# Reading mutations at an antibody interface with a bacterial transcriptional regulator

The target is a bacterial transcriptional regulator of the helix-turn-helix superfamily. The site spans several helices, nearby loops and a patch of strands, and the binder is an antibody Fv.

Target sequence: MSKIFCPLHLTMQIIGTKWKPLVLFHLLDGPLRSGILQKKIPEISIKMFTQTVRELERDGLIQRTVYPEVPPRVDYTLTPEGQSLDSILKSLDTWGRERFSS

Starting design: VH: EVQLVQSGAEVKKPGESLKISCKGSGYDVNYYWIAWVRQMPGKGLEWMGMIYIEFSFIRYSPSFQGQVTISADKSITTAYLQWSSLKASDTAMYYCARIDHQRGRIIDYWGQGTLVTVSS VL: DIVMTQTPLSSPVTLGQPASISCRSSQSLLYIYGINRLSWLQQRPGQPPRLLIYKASNRASGVPDRFSGSGAGTDFTLKISRVEAEDVGVYYCMQYWYLPITFGGGTKVEIK

The two are predicted to dock like this:
Amino acid sequence: MSKIFCPLHLTMQIIGTKWKPLVLFHLLDGPLRSGILQKKIPEISIKMFTQTVRELERDGLIQRTVYPEVPPRVDYTLTPEGQSLDSILKSLDTWGRERFSS
Amino acid sequence: EVQLVQSGAEVKKPGESLKISCKGSGYDVNYYWIAWVRQMPGKGLEWMGMIYIEFSFIRYSPSFQGQVTISADKSITTAYLQWSSLKASDTAMYYCARIDHQRGRIIDYWGQGTLVTVSS
Amino acid sequence: DIVMTQTPLSSPVTLGQPASISCRSSQSLLYIYGINRLSWLQQRPGQPPRLLIYKASNRASGVPDRFSGSGAGTDFTLKISRVEAEDVGVYYCMQYWYLPITFGGGTKVEIK
């Protein structure tokens, strides 16, 4: 018997947490410094932010770049795969606005 | 002081190539997008595309994809707009402008413009 | 592509009187956290464009408080409370949520 394959389930394992879509969403505009990116999600703790970006980097959706400045600068950018989520994330935002604006 | 200084006006013939420049100063130029915006004589504004200089990430408007080349030299904080073969319809004012994507891609500073005239 | 529609195309105004410019987008410009990604630009004759308003209602640095922006979603307004001679020029709305970035067709403000 073949395994049941559900691509949506696999997708949700990668981006289906509270914070991951929000991090990805802000990075659609371009590279952001770590501190600026965290401030764009004011409810997120430092611990959760760190965990979220580490998981996104592990899964190949964002890239972390460290510059040897004083103090050190850390930037996050979308990878090509992360950028490919653009229309999907915007569609989710549009659906939510329509669902919750009435 | 944020400044974007563009190369001077150009008078060209159809079929000639052209590369115009935009040099940024007074801020961390390589860590912002530089946009190119066309304004045809007596017309409005058209976003052509943008480049993030540090990584050479380029985004084109679909209307300009394949029509122009956007590039940069990060060592001199300069963005370029280039045509391989100019047409009379390329006659326009061309602006570069800074996009501040930390504030959601607002266009906050503009170059002085480069007038390109293409005529036989 | 997001279509930005401005009205009126021309706004002749008596010096010292108010002016009002409307901008409508074909899709909502509302980003998360209630942020509308709409700017207003001013282009004086012979000059490059200049940022007046961003986030629909925030004045850029150095912009007089007679300029104000309002609106949300798809409908936005720029108001000049008392038009001065230096306010002559073309005003553009600009959306910066979706790529390609798109502009309204412009509104010419002139003294009659």
């Amino acid at each position: 018997m073949s395994k049941i394959f559900c691509p949506l389930h696999l997708t949700m394992q990668i981006i289906g947490t509270k914070w991951k879509p929000l991090v990805l969403f802000h990075l659609l505009d371009g590279p952001l410094r770590s501190g600026i990116l965290q401030k764009k999600i004011p409810e997120i703790s430092i611990k959760m932010f760190t965990q979220t970006v580490r998981e996104l980097e592990r899964d190949g959706l964002i890239q972390r770049t460290v510059y040897p400045e004083v103090p050190p600068r850390v930037d996050y950018t979308l990878t090509p795969e992360g950028q490919s989520l653009d229309s999907i994330l915007k569609s989710l935002d549009t659906w939510g606005r329509e669902r919750f604006s009435s | 002081e944020v400044q974007l200084v563009q190369s001077g006006a150009e008078v060209k013939k159809p079929g000639e190539s052209l590369k115009i420049s935009c040099k940024g100063s007074g801020y961390d130029v390589n860590y912002y997008w530089i946009a190119w915006v066309r304004q045809m004589p007596g017309k409005g504004l058209e976003w052509m595309g943008m480049i993030y200089i540090e990584f050479s990430f380029i985004r084109y408007s679909p209307s300009f994809q394949g029509q122009v080349t956007i590039s940069a030299d990060k060592s001199i904080t300069t963005a370029y707009l280039q045509w391989s073969s100019l047409k009379a319809s390329d006659t326009a004012m061309y602006y570069c402008a800074r996009i501040d994507h930390q504030r959601g891609r607002i266009i906050d500073y503009w170059g002085q413009g480069t007038l390109v005239t293409v005529s036989s | 592509d997001i279509v930005m529609t401005q009205t009126p195309l021309s706004s002749p105004v008596t010096l010292g009187q108010p002016a009002s410019i409307s901008c409508r987008s074909s899709q909502s410009l509302l980003y998360i956290y209630g942020i509308n990604r709409l700017s207003w630009l001013q282009q004086r004759p012979g000059q490059p464009p200049r940022l007046l308003i961003y986030k629909a209602s925030n004045r850029a640095s150095g912009v007089p408080d007679r300029f104000s922006g309002s609106g949300a979603g798809t409908d936005f307004t720029l108001k000049i409370s008392r038009v001065e001679a230096e306010d002559v020029g073309v005003y553009y709305c600009m959306q910066y949520w979706y790529l390609p970035i798109t502009f309204g067709g412009g509104t010419k403000v002139e003294i009659k």

Binder residues are marked HC (heavy chain) or LC (light chain), and unmarked residues belong to the target. Numbering runs sequentially along each chain. All structures and outcomes here come from computation, and none has been measured. Each mutant is built on, and compared with, the best design so far, called the working design.

## HC arginine 105 to histidine

This mutant is a better predicted binder and becomes the working design. In CDR-H3, HC Arg105 forms a salt bridge with Asp29 but also lies near the positive Lys90. Histidine makes no lasting contact, so relief of repulsion may outweigh the lost bridge. HC Gln102 also gains hydrogen bonds to the backbone of Pro31 and Arg33.

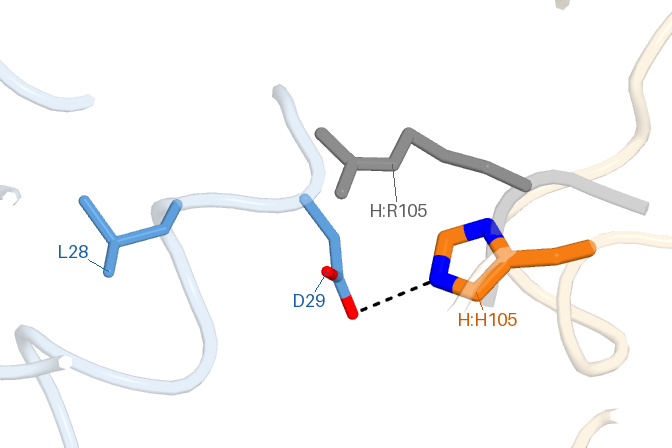
HC arginine 105 to histidine near Leu28 and Asp29, with the old side chain gray, the new one orange and target residues blue. Each close-up shows one of several predicted models, with close polar atoms joined by dashes; the discussion ignores those that don't recur across predictions.

## LC tyrosine 31 to leucine

The predicted loss is large. LC Tyr31, in CDR-L1, rests against His26 and hydrogen-bonds to it, whereas the mutant cannot be placed reliably. Leucine lacks the ring and hydroxyl, which may matter in this setting.

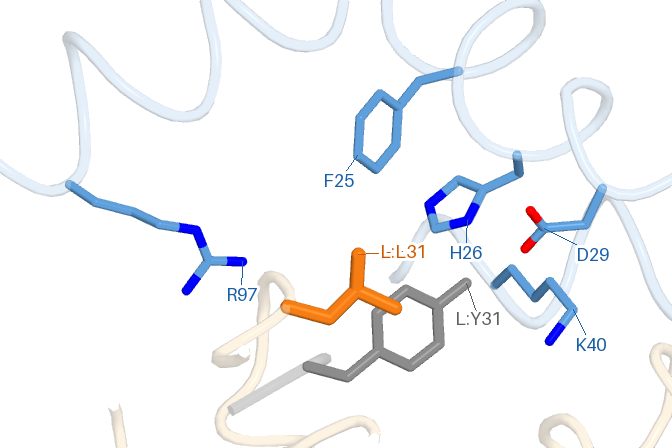
LC tyrosine 31 to leucine, with Phe25, His26 and Lys40.

## HC glutamate 54 to aspartate, glutamine 102 to asparagine and histidine 105 to arginine

Together these give a far poorer predicted binder. HC Glu54 hydrogen-bonds to Tyr67, and HC Gln102 to the target backbone. Shorter side chains may fall short of both while arginine restores a charge, but no dependable pose is available to check this.

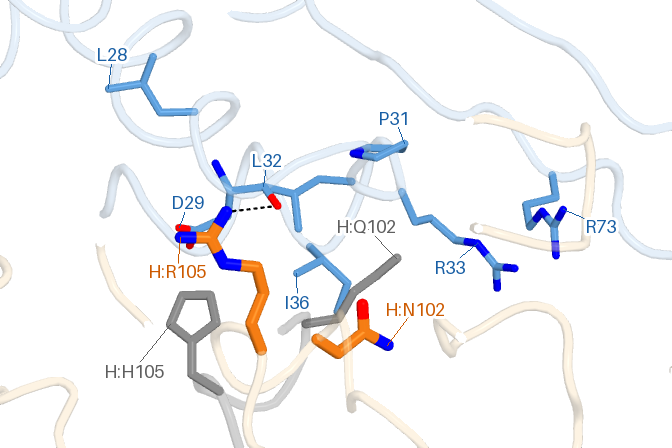
HC glutamine 102 to asparagine and histidine 105 to arginine, with Asp29, Pro31 and Arg33.

## HC glutamine 102 to leucine, LC arginine 37 to lysine and LC leucine 99 to aspartate

A large predicted loss follows, and the pose is uncertain. Leucine cannot make the side-chain hydrogen bonds of HC Gln102, and lysine may not reproduce the salt bridge from LC Arg37 to Asp29. LC Leu99 only grazes Lys90. The effects cannot be separated.

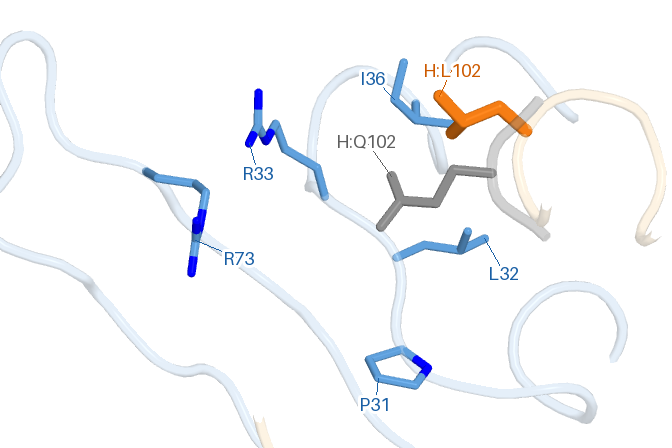
HC glutamine 102 to leucine, with Pro31, Leu32, Arg33 and Ile36.

## HC tyrosine 31 to tryptophan

The larger ring makes a poorer predicted binder. This CDR-H1 position still lies against Tyr67 and Arg73 and now reaches Arg33, but its hydrogen bond to Glu69 disappears, as does that from HC Gln102 to Arg33. Extra packing apparently fails to repay them.

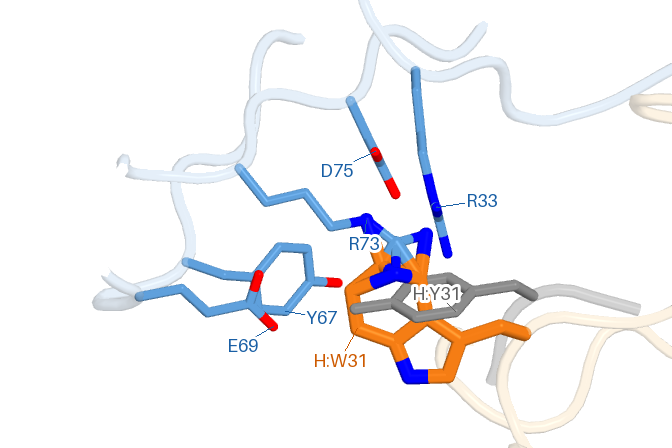
HC tyrosine 31 to tryptophan, with Arg33, Tyr67, Glu69 and Arg73.

## HC glutamine 102 to asparagine and LC tyrosine 33 to glutamine

This pair is a far poorer predicted binder, with no trustworthy placement. LC Tyr33 normally meets Lys39 and Pro42 and hydrogen-bonds to the Lys39 backbone. Losing its ring, shortening HC Gln102, or both could be responsible.

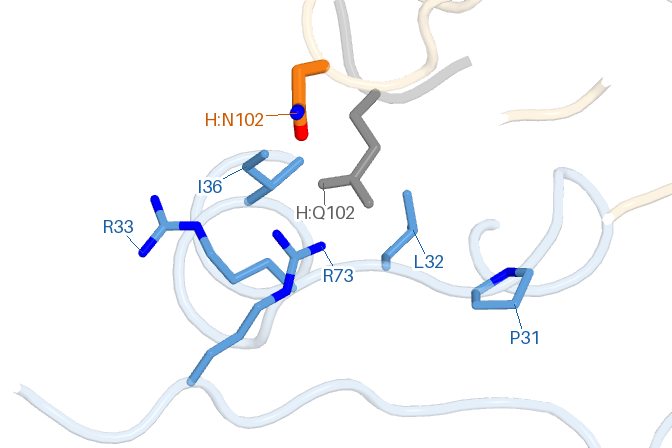
HC glutamine 102 to asparagine, overlaid on the earlier pose, with Pro31, Leu32 and Arg33.

## HC phenylalanine 57 to leucine and LC tyrosine 96 to tryptophan

The result is a predicted gain, and both mutations carry forward. In CDR-H2, HC Leu57 keeps the contact with Pro31 but gives up Thr77. In CDR-L3, LC Trp96 presses against Asp29, which tyrosine only brushes, and LC Tyr31 gains a hydrogen bond to Lys40. Fuller packing around Asp29 may help, though neither mutation is tested alone.

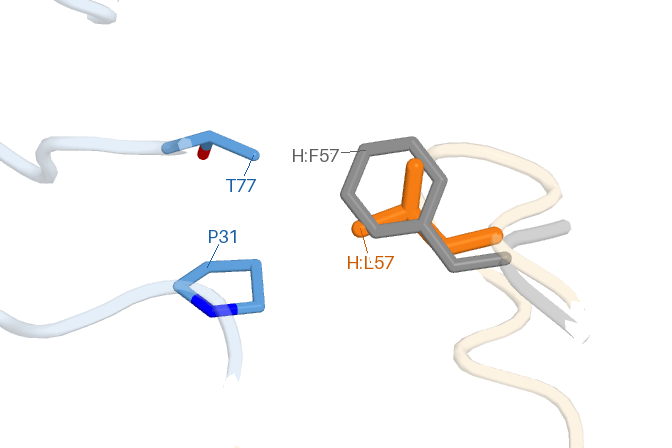
HC phenylalanine 57 to leucine, with Pro31 and Thr77.

## HC arginine 59 to glutamine, LC leucine 30 to glutamate and LC tryptophan 97 to glutamine

These bring a large predicted loss. LC Trp97 covers Phe25 and Arg97, while its replacement only skims Arg97. HC Gln59 loses arginine's hydrogen bond to Gln83, and LC Glu30 simply retains a backbone bond to Arg97. The missing aromatic surface and hydrogen bond are both plausible causes.

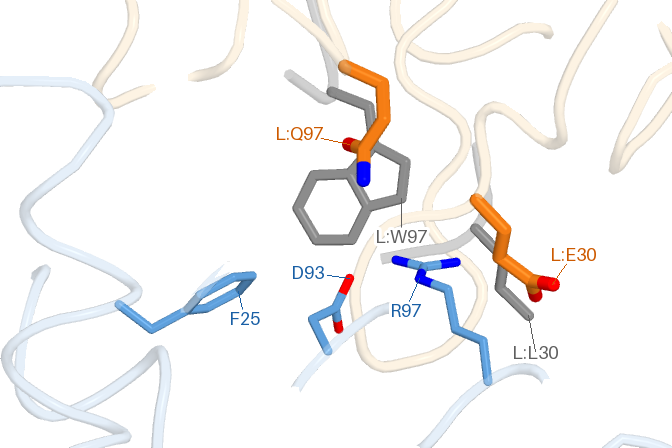
LC tryptophan 97 to glutamine and leucine 30 to glutamate, with Phe25, Asp93 and Arg97.

## HC histidine 105 to arginine

The reversion is a poorer predicted binder. HC His105 by now rests on Asp29, whereas arginine finds no stable partner, and HC Gln102 loses its bond to Pro31. Histidine again seems the easier fit for this loop.

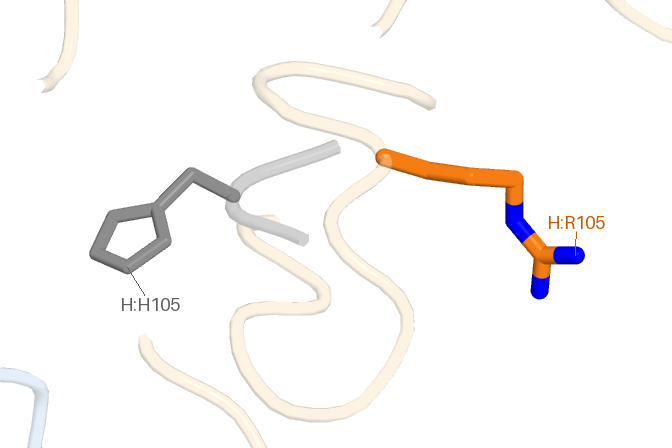
HC histidine 105 to arginine, with the old binder overlaid on the new pose and no target residue close enough to draw.

## LC leucine 30 to valine, tyrosine 31 to leucine and tyrosine 98 to glycine

This mutant is a better predicted binder, and all three mutations enter the working design. The pose shifts. LC Leu31 trades tyrosine's hydrogen bonds to His26 and Lys40 for packing against Phe25 and Lys90 and a backbone bond to Arg97. LC Val30 leans on Arg97 in place of a backbone bond, while LC Gly98 gives up tyrosine's hold on Phe25, Lys90 and Asp93.

The same LC leucine 31 gives a large predicted loss when tried alone on an earlier design. Removing the bulky LC Tyr98 may make room for it, although no mutant isolates that effect.

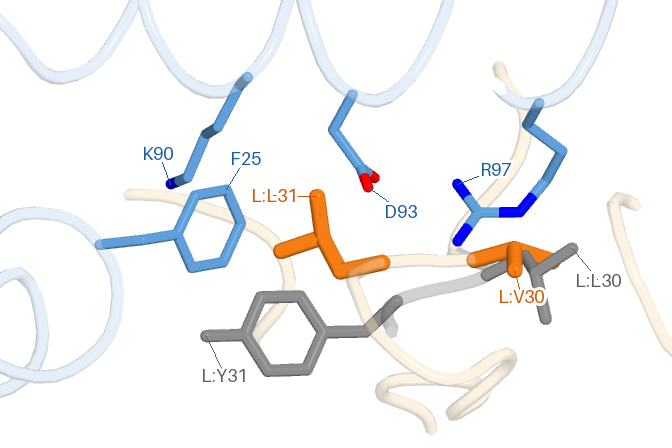
LC tyrosine 31 to leucine and leucine 30 to valine near Phe25, Lys90 and Arg97, with the old binder overlaid on the new pose.

## HC tryptophan 33 to valine

Valine causes a large predicted loss. HC Trp33, in CDR-H1, hydrogen-bonds to the Asp29 backbone and lies over Gly30, and valine does neither. Glycine leaves the backbone exposed, which probably suits a broad ring bearing a hydrogen-bond donor. HC Tyr52 picks up similar contacts without making good the loss.

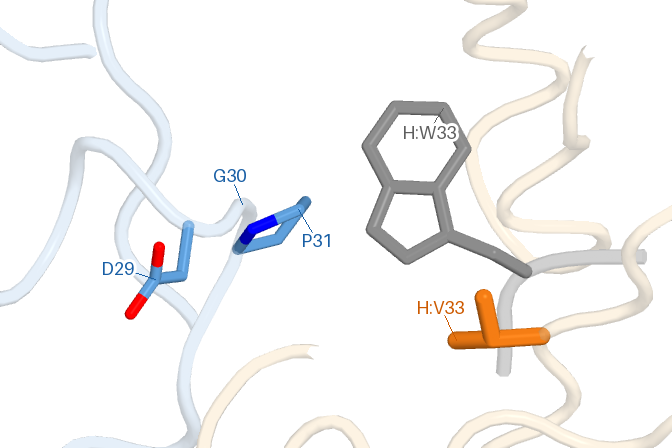
HC tryptophan 33 to valine, with Asp29, Gly30 and Pro31.

## HC tryptophan 33 to serine and glutamine 102 to valine

The double mutant is a far poorer predicted binder. Serine also loses touch with Asp29 and Gly30. HC Val102 keeps the backbone bond to Lys40 but moves from Ile36 to Leu32. Judging by the previous mutant, removing tryptophan could be explanation enough.

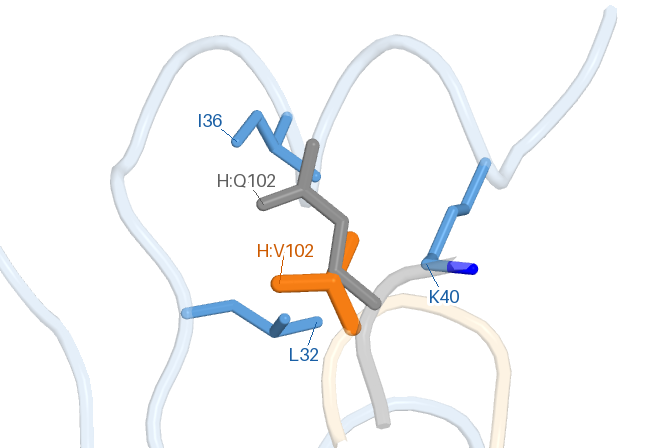
HC glutamine 102 to valine, with Leu32, Ile36 and Lys40.

## HC glutamine 102 to histidine and LC valine 30 to aspartate

The outcome is a predicted loss. LC Asp30 adds a salt bridge to Arg97, but HC His102 exchanges Ile36 for Leu32, and LC Tyr33 lets go of Lys40 and Pro42. The new charge pair seems insufficient to offset these rearrangements.

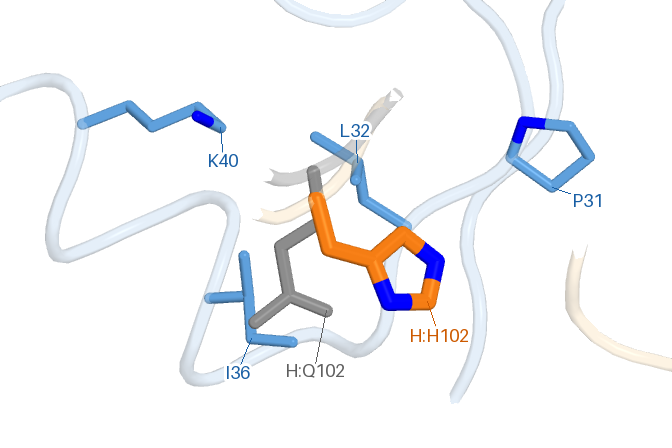
HC glutamine 102 to histidine, with Leu32, Ile36 and Lys40.

## HC tyrosine 31 to phenylalanine, LC tyrosine 33 to isoleucine and LC glycine 98 to proline

Here the predicted loss is large. LC Ile33 keeps none of tyrosine's contacts with His26, Pro42 and the Lys40 backbone, making it a likely contributor. HC Phe31 still meets Arg73. LC Pro98, like glycine, hardly reaches Lys90, but could strain its loop, where LC Trp97 loses a backbone bond.

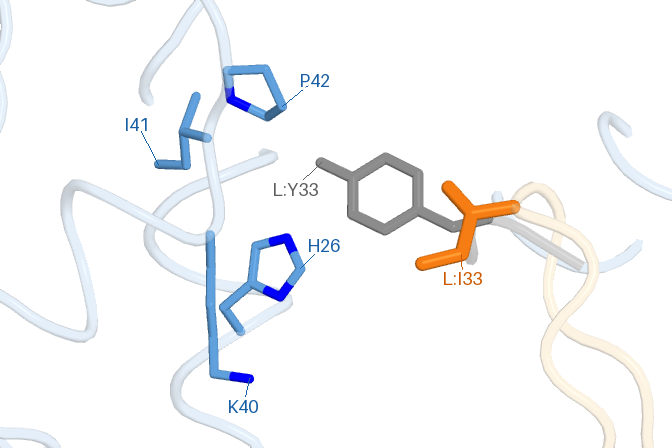
LC tyrosine 33 to isoleucine, with His26, Lys40 and Pro42.

## HC tyrosine 52 to isoleucine and LC tyrosine 33 to isoleucine

Replacing both rings yields a far poorer predicted binder with no reliable pose. HC Tyr52 normally sits against Pro31, and LC Tyr33 against Pro42. Flat aromatic faces pair well with proline, and branched isoleucine may imitate them poorly.

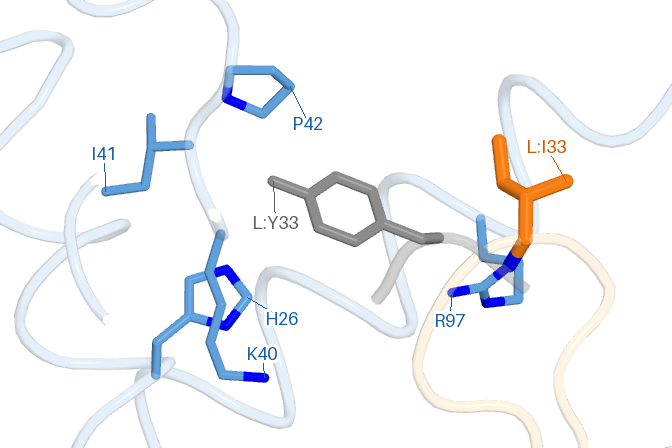
LC tyrosine 33 to isoleucine, with His26, Pro42 and Arg97.

## LC leucine 31 to aspartate

This single mutation produces a large predicted loss. The backbone bond to Arg97 survives, but packing against Phe25 and Lys90 vanishes, and no salt bridge replaces it. In this pose the position appears to need nonpolar surface.

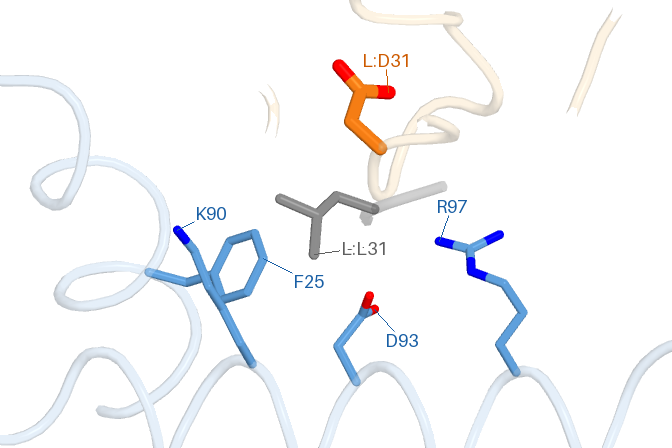
LC leucine 31 to aspartate, with Phe25, Lys90, Asp93 and Arg97.

## LC leucine 31 to isoleucine and isoleucine 32 to threonine

The pair makes a poorer predicted binder. Both residues still touch Phe25, but LC Ile31 loses Lys90, and LC Thr32 loses His26 while adding a hydrogen bond to Asp93. Close nonpolar fit may be worth more here than the added bond.

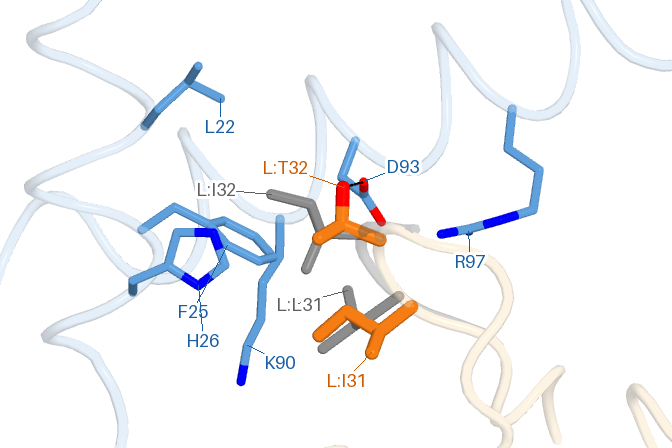
LC leucine 31 to isoleucine and isoleucine 32 to threonine, with Phe25, His26, Lys90 and Asp93.

## HC glutamine 102 to arginine and LC tyrosine 33 to glutamine

A predicted loss results. HC Arg102 leaves Ile36 and Lys40 for Leu32, while LC Gln33 loses Pro42 and only brushes His26 and Lys40. Either change could loosen this edge of the interface.

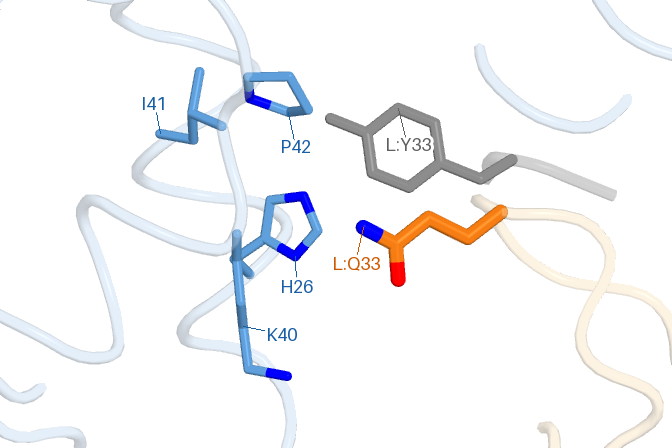
LC tyrosine 33 to glutamine, with His26, Lys40 and Pro42.

## The final design

The best design overall is a far better predicted binder than the start, with a confidently modelled interface. Its HC carries phenylalanine 57 to leucine and arginine 105 to histidine. Its LC carries leucine 30 to valine, tyrosine 31 to leucine, tyrosine 96 to tryptophan and tyrosine 98 to glycine.

Final sequence: VH: EVQLVQSGAEVKKPGESLKISCKGSGYDVNYYWIAWVRQMPGKGLEWMGMIYIEFSLIRYSPSFQGQVTISADKSITTAYLQWSSLKASDTAMYYCARIDHQRGHIIDYWGQGTLVTVSS VL: DIVMTQTPLSSPVTLGQPASISCRSSQSLVLIYGINRLSWLQQRPGQPPRLLIYKASNRASGVPDRFSGSGAGTDFTLKISRVEAEDVGVYYCMQWWGLPITFGGGTKVEIK

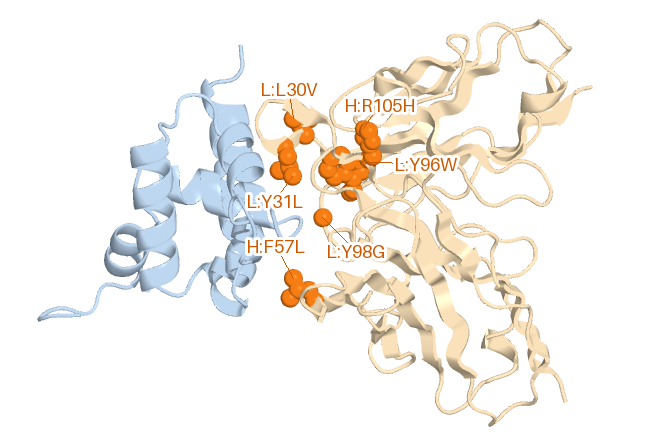
The final complex, with the target pale blue, the binder pale orange and side chains that differ from the start as orange spheres.

## What this target wants from a binder

Around the loop from Asp29 to Pro31, the predictions favor rings and backbone hydrogen bonds, most clearly from HC Trp33, supported by HC Tyr52 and HC His101. LC Arg37 pairs with Asp29, while histidine is preferred over arginine at HC 105. Beside Arg73, tyrosine suits HC 31 better than tryptophan.

On the helices, they favor nonpolar LC Leu31 and LC Ile32 against Phe25, with LC Trp97 against Lys90. That leucine succeeds in company with LC Val30 and LC Gly98. They also favor keeping LC Tyr33 against His26 and Pro42, and HC Gln102 against Ile36, although these two are only ever mutated alongside other positions.

The predictions argue against shrinking HC Trp33, putting a negative charge at LC 31, or trading snug packing for an added salt bridge or hydrogen bond.